Target, a DUF488 domain-containing protein from Halobacteria: MASDCPLHETHVTAIQRGLTGLPDGTTFVGAVRRPSRGVLSAVDENHPALAPPATVLDEFERRCEEFKMRGMCAEGAHNAAWEAEGVDGRYRAYVDGESEAQAAVTRLVERLRAGEELAVVCSAETARLRSHRTVLREILSDRL

Starting minibinder, 63 residues: SPDDAFMERVRELMERAFRIAEETGDEDEAYAYLLEIKQGLSKELKRRFNELQQAFAQKYLGN

Predicted structure:
Amino acid sequence: MASDCPLHETHVTAIQRGLTGLPDGTTFVGAVRRPSRGVLSAVDENHPALAPPATVLDEFERRCEEFKMRGMCAEGAHNAAWEAEGVDGRYRAYVDGESEAQAAVTRLVERLRAGEELAVVCSAETARLRSHRTVLREILSDRL
Amino acid sequence: SPDDAFMERVRELMERAFRIAEETGDEDEAYAYLLEIKQGLSKELKRRFNELQQAFAQKYLGN
Repeated sequence: MASDCPLHETHVTAIQRGLTGLPDGTTFVGAVRRPSRGVLSAVDENHPALAPPATVLDEFERRCEEFKMRGMCAEGAHNAAWEAEGVDGRYRAYVDGESEAQAAVTRLVERLRAGEELAVVCSAETARLRSHRTVLREILSDRL
Repeated sequence: SPDDAFMERVRELMERAFRIAEETGDEDEAYAYLLEIKQGLSKELKRRFNELQQAFAQKYLGN
């Protein structure tokens, strides 16, 4: 059953493999501050203002390395660090308080309301890794 | 058509970007450059851009 909602999400690996399952013509919209080659090659556009601020990302990355040094696997360390640094809440506060992020949100909402199919892409390579995509989707959906 | 003329110029720029990436090994710079061009395009031109990019990536980088 096809969904009526034009707002989707996906990840780089699914795009690279042609396995997104998304409607033809879906625009892949990156929300990454420091995009990898994988992101740069896979997306149709990128909005760094819709990524967490560099300070939040740096603190998250430091915590992730601390957890790995304590013996956690990469996925476990990533998700635990995301939780421990409160990234979801800090990201929401950032978007709410930053005019460039608000402008980007507004433009994406207008495109979604006009019927454009958009899929949000973050730096998380799989669905098992937490990223700000969950909060960003909530923000966009709340304004549709 | 104006879109066809534009895409022919895109082809030239894109081929140069991938040749440089092949010679230098700096794929990140090439993809960042190409994304700057792509993200301002209409949906149809983005589709054509993506098809061309995939072909050149395979030709010059083996992807």

The site comprises the target's helical residues Arg37, Leu40 and Ser41 and the loop from Val43 to Asn46, which the binder meets with its second and third helices. All structures and binding outcomes here come from computation, not measurement.

## Candidate 1

According to the prediction, changing alanine 32 to glycine, lysine 38 to arginine and asparagine 50 to histidine makes binding far worse than in the starting design, our current lead. No reliable complex emerges. In the lead, Ala32 touches target Leu40, while Lys38 and Asn50 hydrogen-bond to the target's Val43 backbone and Asp44, respectively. Disturbing any of these could be responsible.

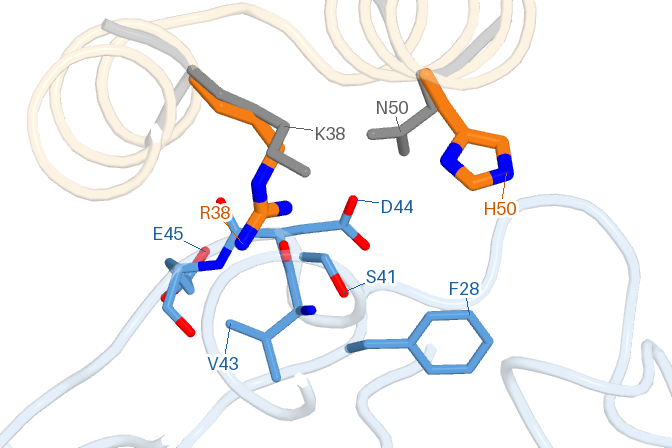
Arg38 and His50 overlaid on the lead's pose near target Val43 and Asp44, with old side chains gray, new ones orange and target residues blue. In every panel, a dashed line is a polar contact in that particular model; the description keeps to bonds found in a majority of the models.

## Candidate 2

Bearing aspartate 28 to histidine, tyrosine 31 to tryptophan and glutamine 39 to tryptophan, the binder is predicted to bind much less strongly. Its placement becomes uncertain. The lead's Asp28 and Tyr31 lie against target Arg37, and its Gln39 hydrogen-bonds to the target's Asn46 backbone. Larger rings may not fit these spaces.

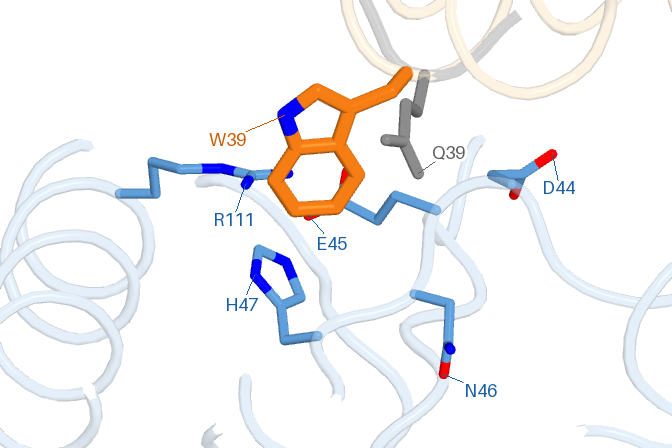
Glutamine 39 to tryptophan, overlaid on the lead's pose near target Glu45 and Asn46.

## Candidate 3

Changing lysine 38 to valine, lysine 43 to glutamate and lysine 46 to arginine greatly impairs predicted binding. No dependable pose remains. Valine and glutamate cannot donate the lysines' hydrogen bonds to the target backbone, and removing positive charge probably suits the target's acidic Asp44 and Glu45 poorly.

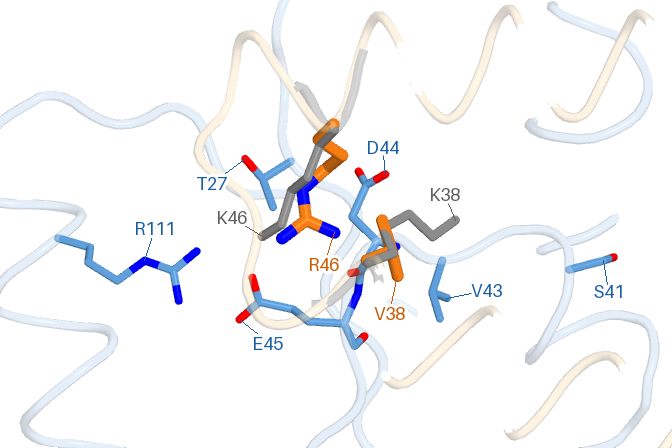
Val38 and Arg46 overlaid on the lead's pose near target Val43, Asp44 and Glu45.

## Candidate 4

Taking leucine 35, glutamine 39 and glutamate 51 each to alanine strongly disfavors complex formation in the model. No convincing arrangement is found. The lead's Glu51 has no lasting contact, so the likelier costs are Gln39's hydrogen bond and Leu35's packing across target Leu40, Val43, Asp44 and Glu45.

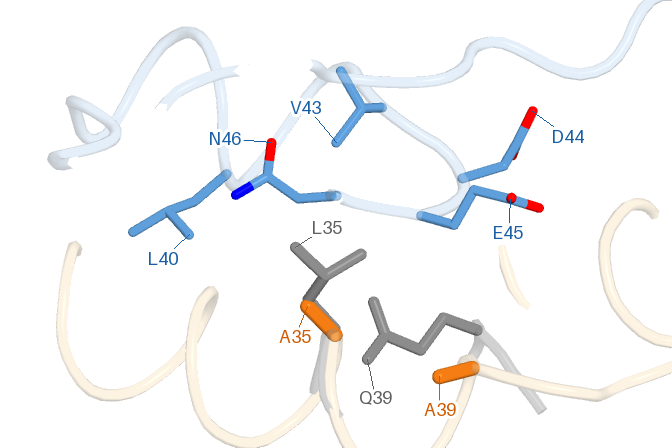
Ala35 and Ala39 overlaid on the lead's pose near target Leu40, Val43 and Asn46.

## Candidate 5

For arginine 47 to proline, predicted binding is about steady, and the lead stays. Neither residue holds onto the target. The binder's Asn50 loses its hydrogen bond to target Asp44, suggesting that this bond is dispensable.

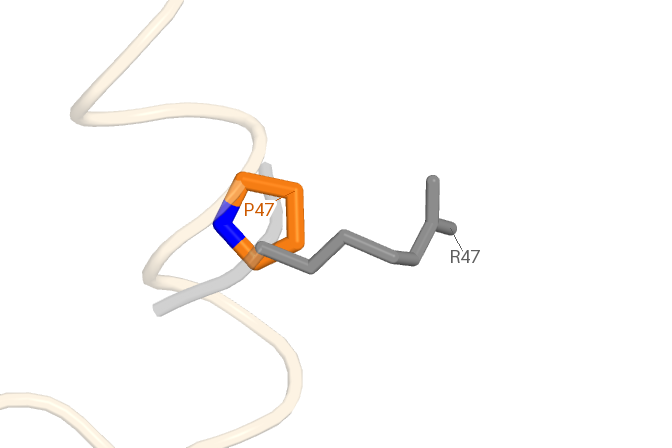
Arginine 47 to proline, with no target residue close enough to draw.

## Candidate 6

With glutamate 27 to lysine in place, the binder is expected to bind far worse. The model cannot place it reliably. Glu27 forms a salt bridge with target Arg37 in the lead, so lysine presumably turns attraction into repulsion.

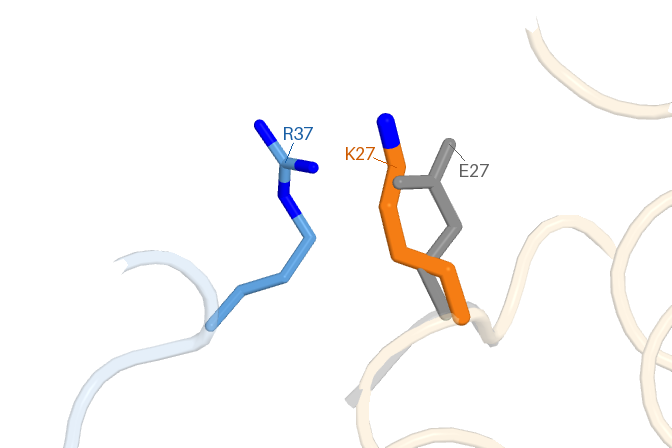
Glutamate 27 to lysine, overlaid on the lead's pose beside target Arg37.

## Candidate 7

According to the prediction, the lysine 38 to histidine variant binds far worse than the current lead. It has no trustworthy pose. Lysine packs along target Asp44 and reaches the Val43 backbone. Histidine, like valine and arginine earlier, may be unable to position a charged donor as lysine does.

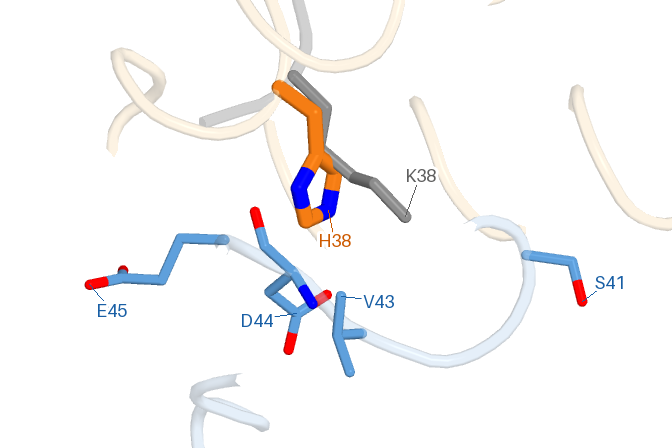
Lysine 38 to histidine, overlaid on the lead's pose near target Val43 and Asp44.

## Candidate 8

Bearing alanine 57 to glycine, the binder is predicted to bind more strongly and becomes the current lead. This third-helix position makes no regular target contact before or after, and the binder's Asp28 stops touching target Arg37. The contacts do not explain the gain.

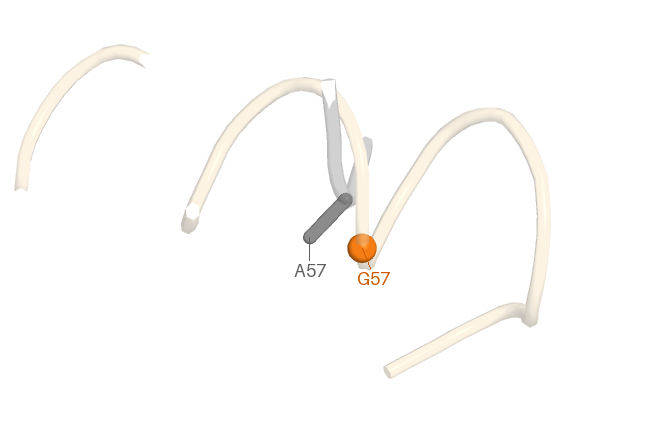
Alanine 57 to glycine, with no target residue within drawing range.

## Candidate 9

Combining glutamate 22 to lysine, leucine 35 to methionine and asparagine 63 to glutamine impairs predicted binding. Binder position 22 stays clear of the target, Met35 adds packing on target Leu40 and Glu45, and Gln63 hydrogen-bonds to target Arg37. However, the binder's Ala32 leaves target Leu40, and its Gln53 loses a hydrogen bond to the target's Ser41 backbone. New contacts need not mean a net gain.

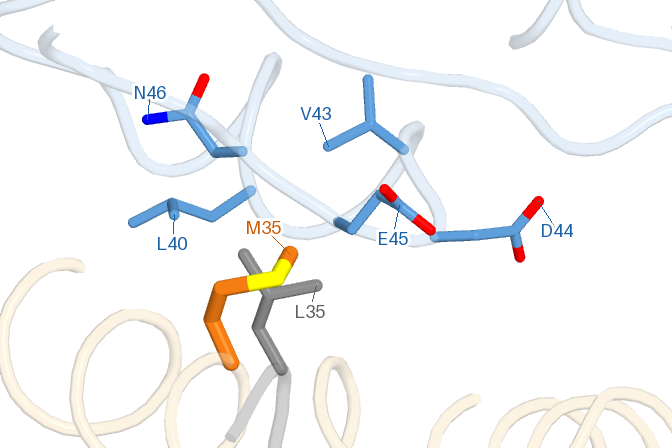
Leucine 35 to methionine near target Leu40, Val43, Asp44 and Glu45.

## Candidate 10

Together, leucine 13 to lysine, leucine 35 to methionine and glutamine 53 to leucine sharply disfavor the modelled complex. No clear pose survives. The lead's packing of Leu35 on target Val43 and Asp44 may be disturbed, and Leu53 cannot keep glutamine's hydrogen bond. Lys13, away from the interface, might unsettle the binder's fold.

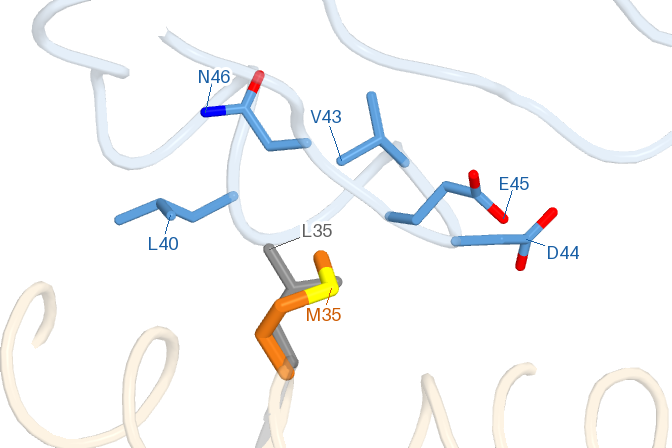
Leucine 35 to methionine, overlaid on the lead's pose near target Val43 and Asp44.

## Candidate 11

For glutamate 27 to arginine, glutamine 39 to alanine and asparagine 63 to glutamate, predicted binding is much lower. The pose is unresolved. Binder position 27 again sets a positive charge against target Arg37, and Ala39 cannot hydrogen-bond to target Asn46. Either may matter more than replacing Asn63, which only grazes the target.

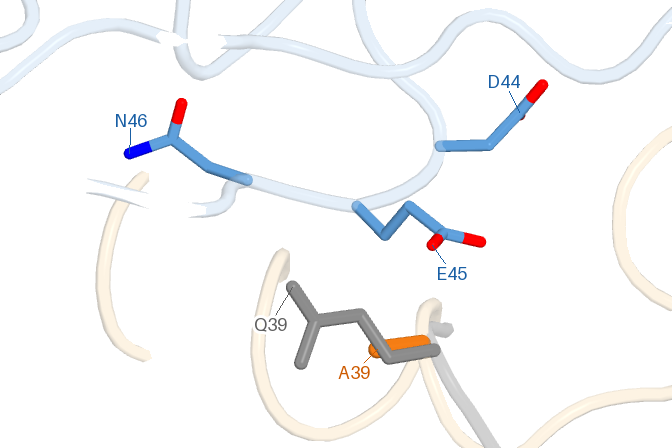
Glutamine 39 to alanine near target Asp44, Glu45 and Asn46.

## Candidate 12

With arginine 16 to glutamate, alanine 30 to leucine and glutamine 53 to leucine in place, the binder is expected to bind better and becomes the current lead. Binder positions 16 and 30 remain off the interface, while Leu53 trades a hydrogen bond for packing on target Leu40 and Ser41.

The pose shifts: the binder's Glu27 loses its salt bridge to target Arg37, its Asp28 gains one to target Arg34, and its Ala32 moves from target Leu40 to Pro35. Pairing two leucines is chemically sensible, but Leu53 also appears in candidate 10, so credit stays with the combination.

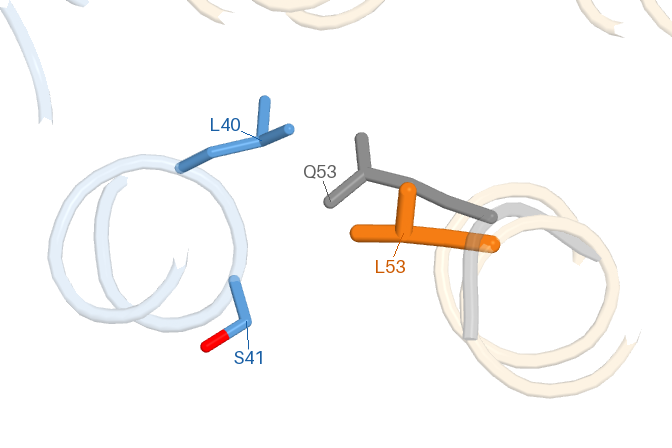
Glutamine 53 to leucine near target Leu40 and Ser41, with the old binder overlaid on the new pose.

## Candidate 13

According to the prediction, the asparagine 50 to leucine variant binds much like the current lead, which is retained. Asn50 now hydrogen-bonds to the target's Ser41 backbone, and the similarly sized leucine packs there instead, apparently an even exchange.

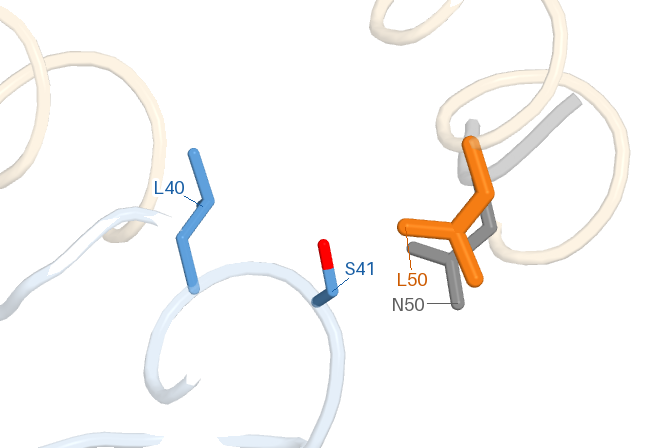
Asparagine 50 to leucine near target Leu40 and Ser41.

## Candidate 14

Bearing lysine 46 to asparagine, the binder is predicted to bind far less strongly. No stable placement is identified. Lys46 rests against target Asp44, and the shorter, neutral asparagine probably loses both reach and charge attraction.

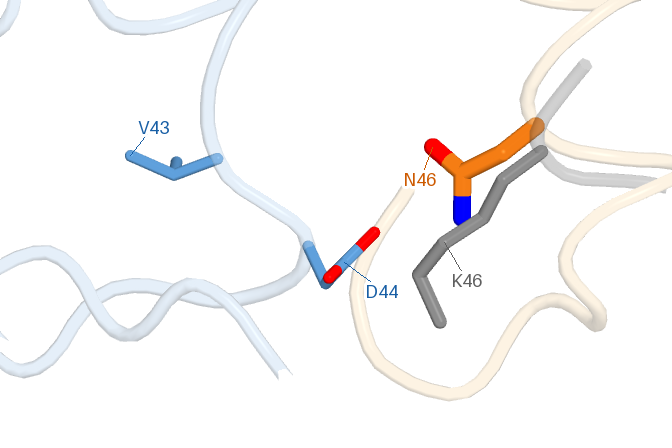
Lysine 46 to asparagine near target Val43 and Asp44.

## Candidate 15

Asparagine 63 to glutamine improves predicted binding, and this candidate becomes the current lead. The binder's terminal asparagine has no persistent contact, whereas glutamine, one methylene longer, packs against target Arg37 and hydrogen-bonds to it. Its benefit may have been masked in candidate 9, which has other substitutions and a different parent.

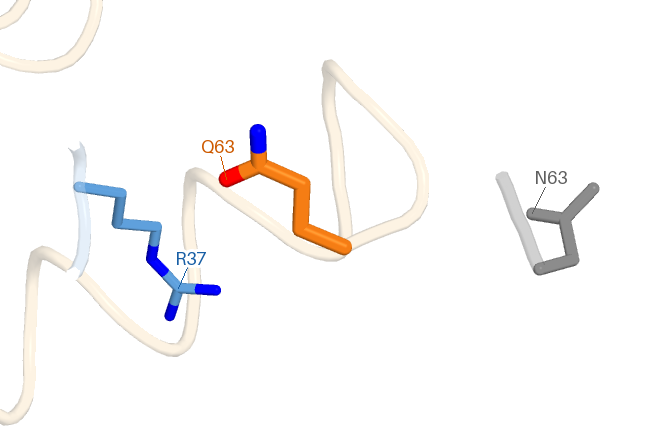
Asparagine 63 to glutamine beside target Arg37, with the old binder overlaid on the new pose.

## Candidate 16

Asparagine 50 to tryptophan heavily disfavors complex formation in the model. The pose becomes unreliable. Since leucine is tolerated here, excess bulk against target Ser41 is a likelier cause than the lost hydrogen bond.

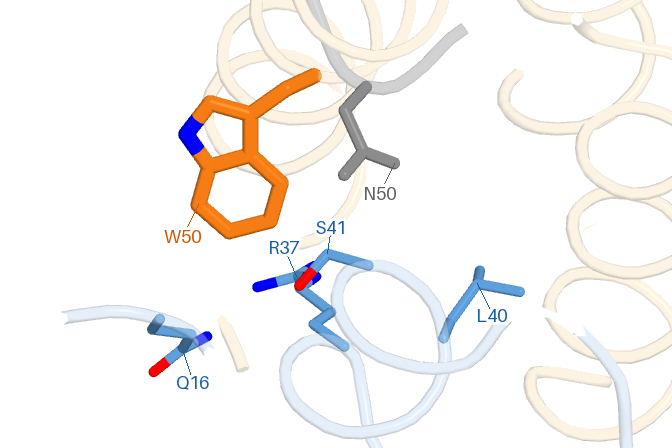
Asparagine 50 to tryptophan near target Arg37, Leu40 and Ser41.

## What the predictions favor

The best design is candidate 15: SPDDAFMERVRELMEEAFRIAEETGDEDELYAYLLEIKQGLSKELKRRFNELLQAFGQKYLGQ

It carries Glu16, Leu30, Leu53, Gly57 and Gln63, has a confidently modelled interface and is predicted to bind far better than the start.

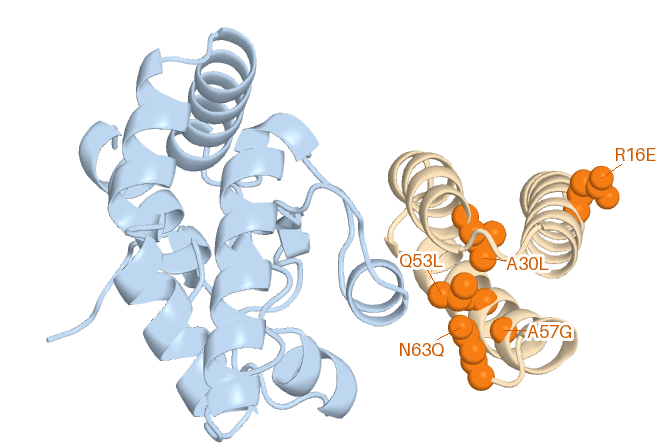
The final complex, with the target pale blue, the binder pale orange and side chains that differ from the start as orange spheres.

The predictions favor surrounding target Leu40 with hydrophobic side chains, here the binder's Tyr31, Leu34, Leu35, Phe49 and Leu53. The neighboring target backbone takes hydrogen bonds: from binder Lys38 at Leu40, Ser41 and Val43, and from binder Gln39 at Asn46. Target Asp44 suits long, positive side chains, supplied by binder Lys43 and Lys46, while target Arg37 suits a glutamine at binder position 63.

On the binder, the predictions argue against replacing Lys38, swapping Lys46 for a short neutral residue, or putting a bulky ring at position 50. They also disfavor positive charge at position 27, at least in the earlier pose, where it faces target Arg37.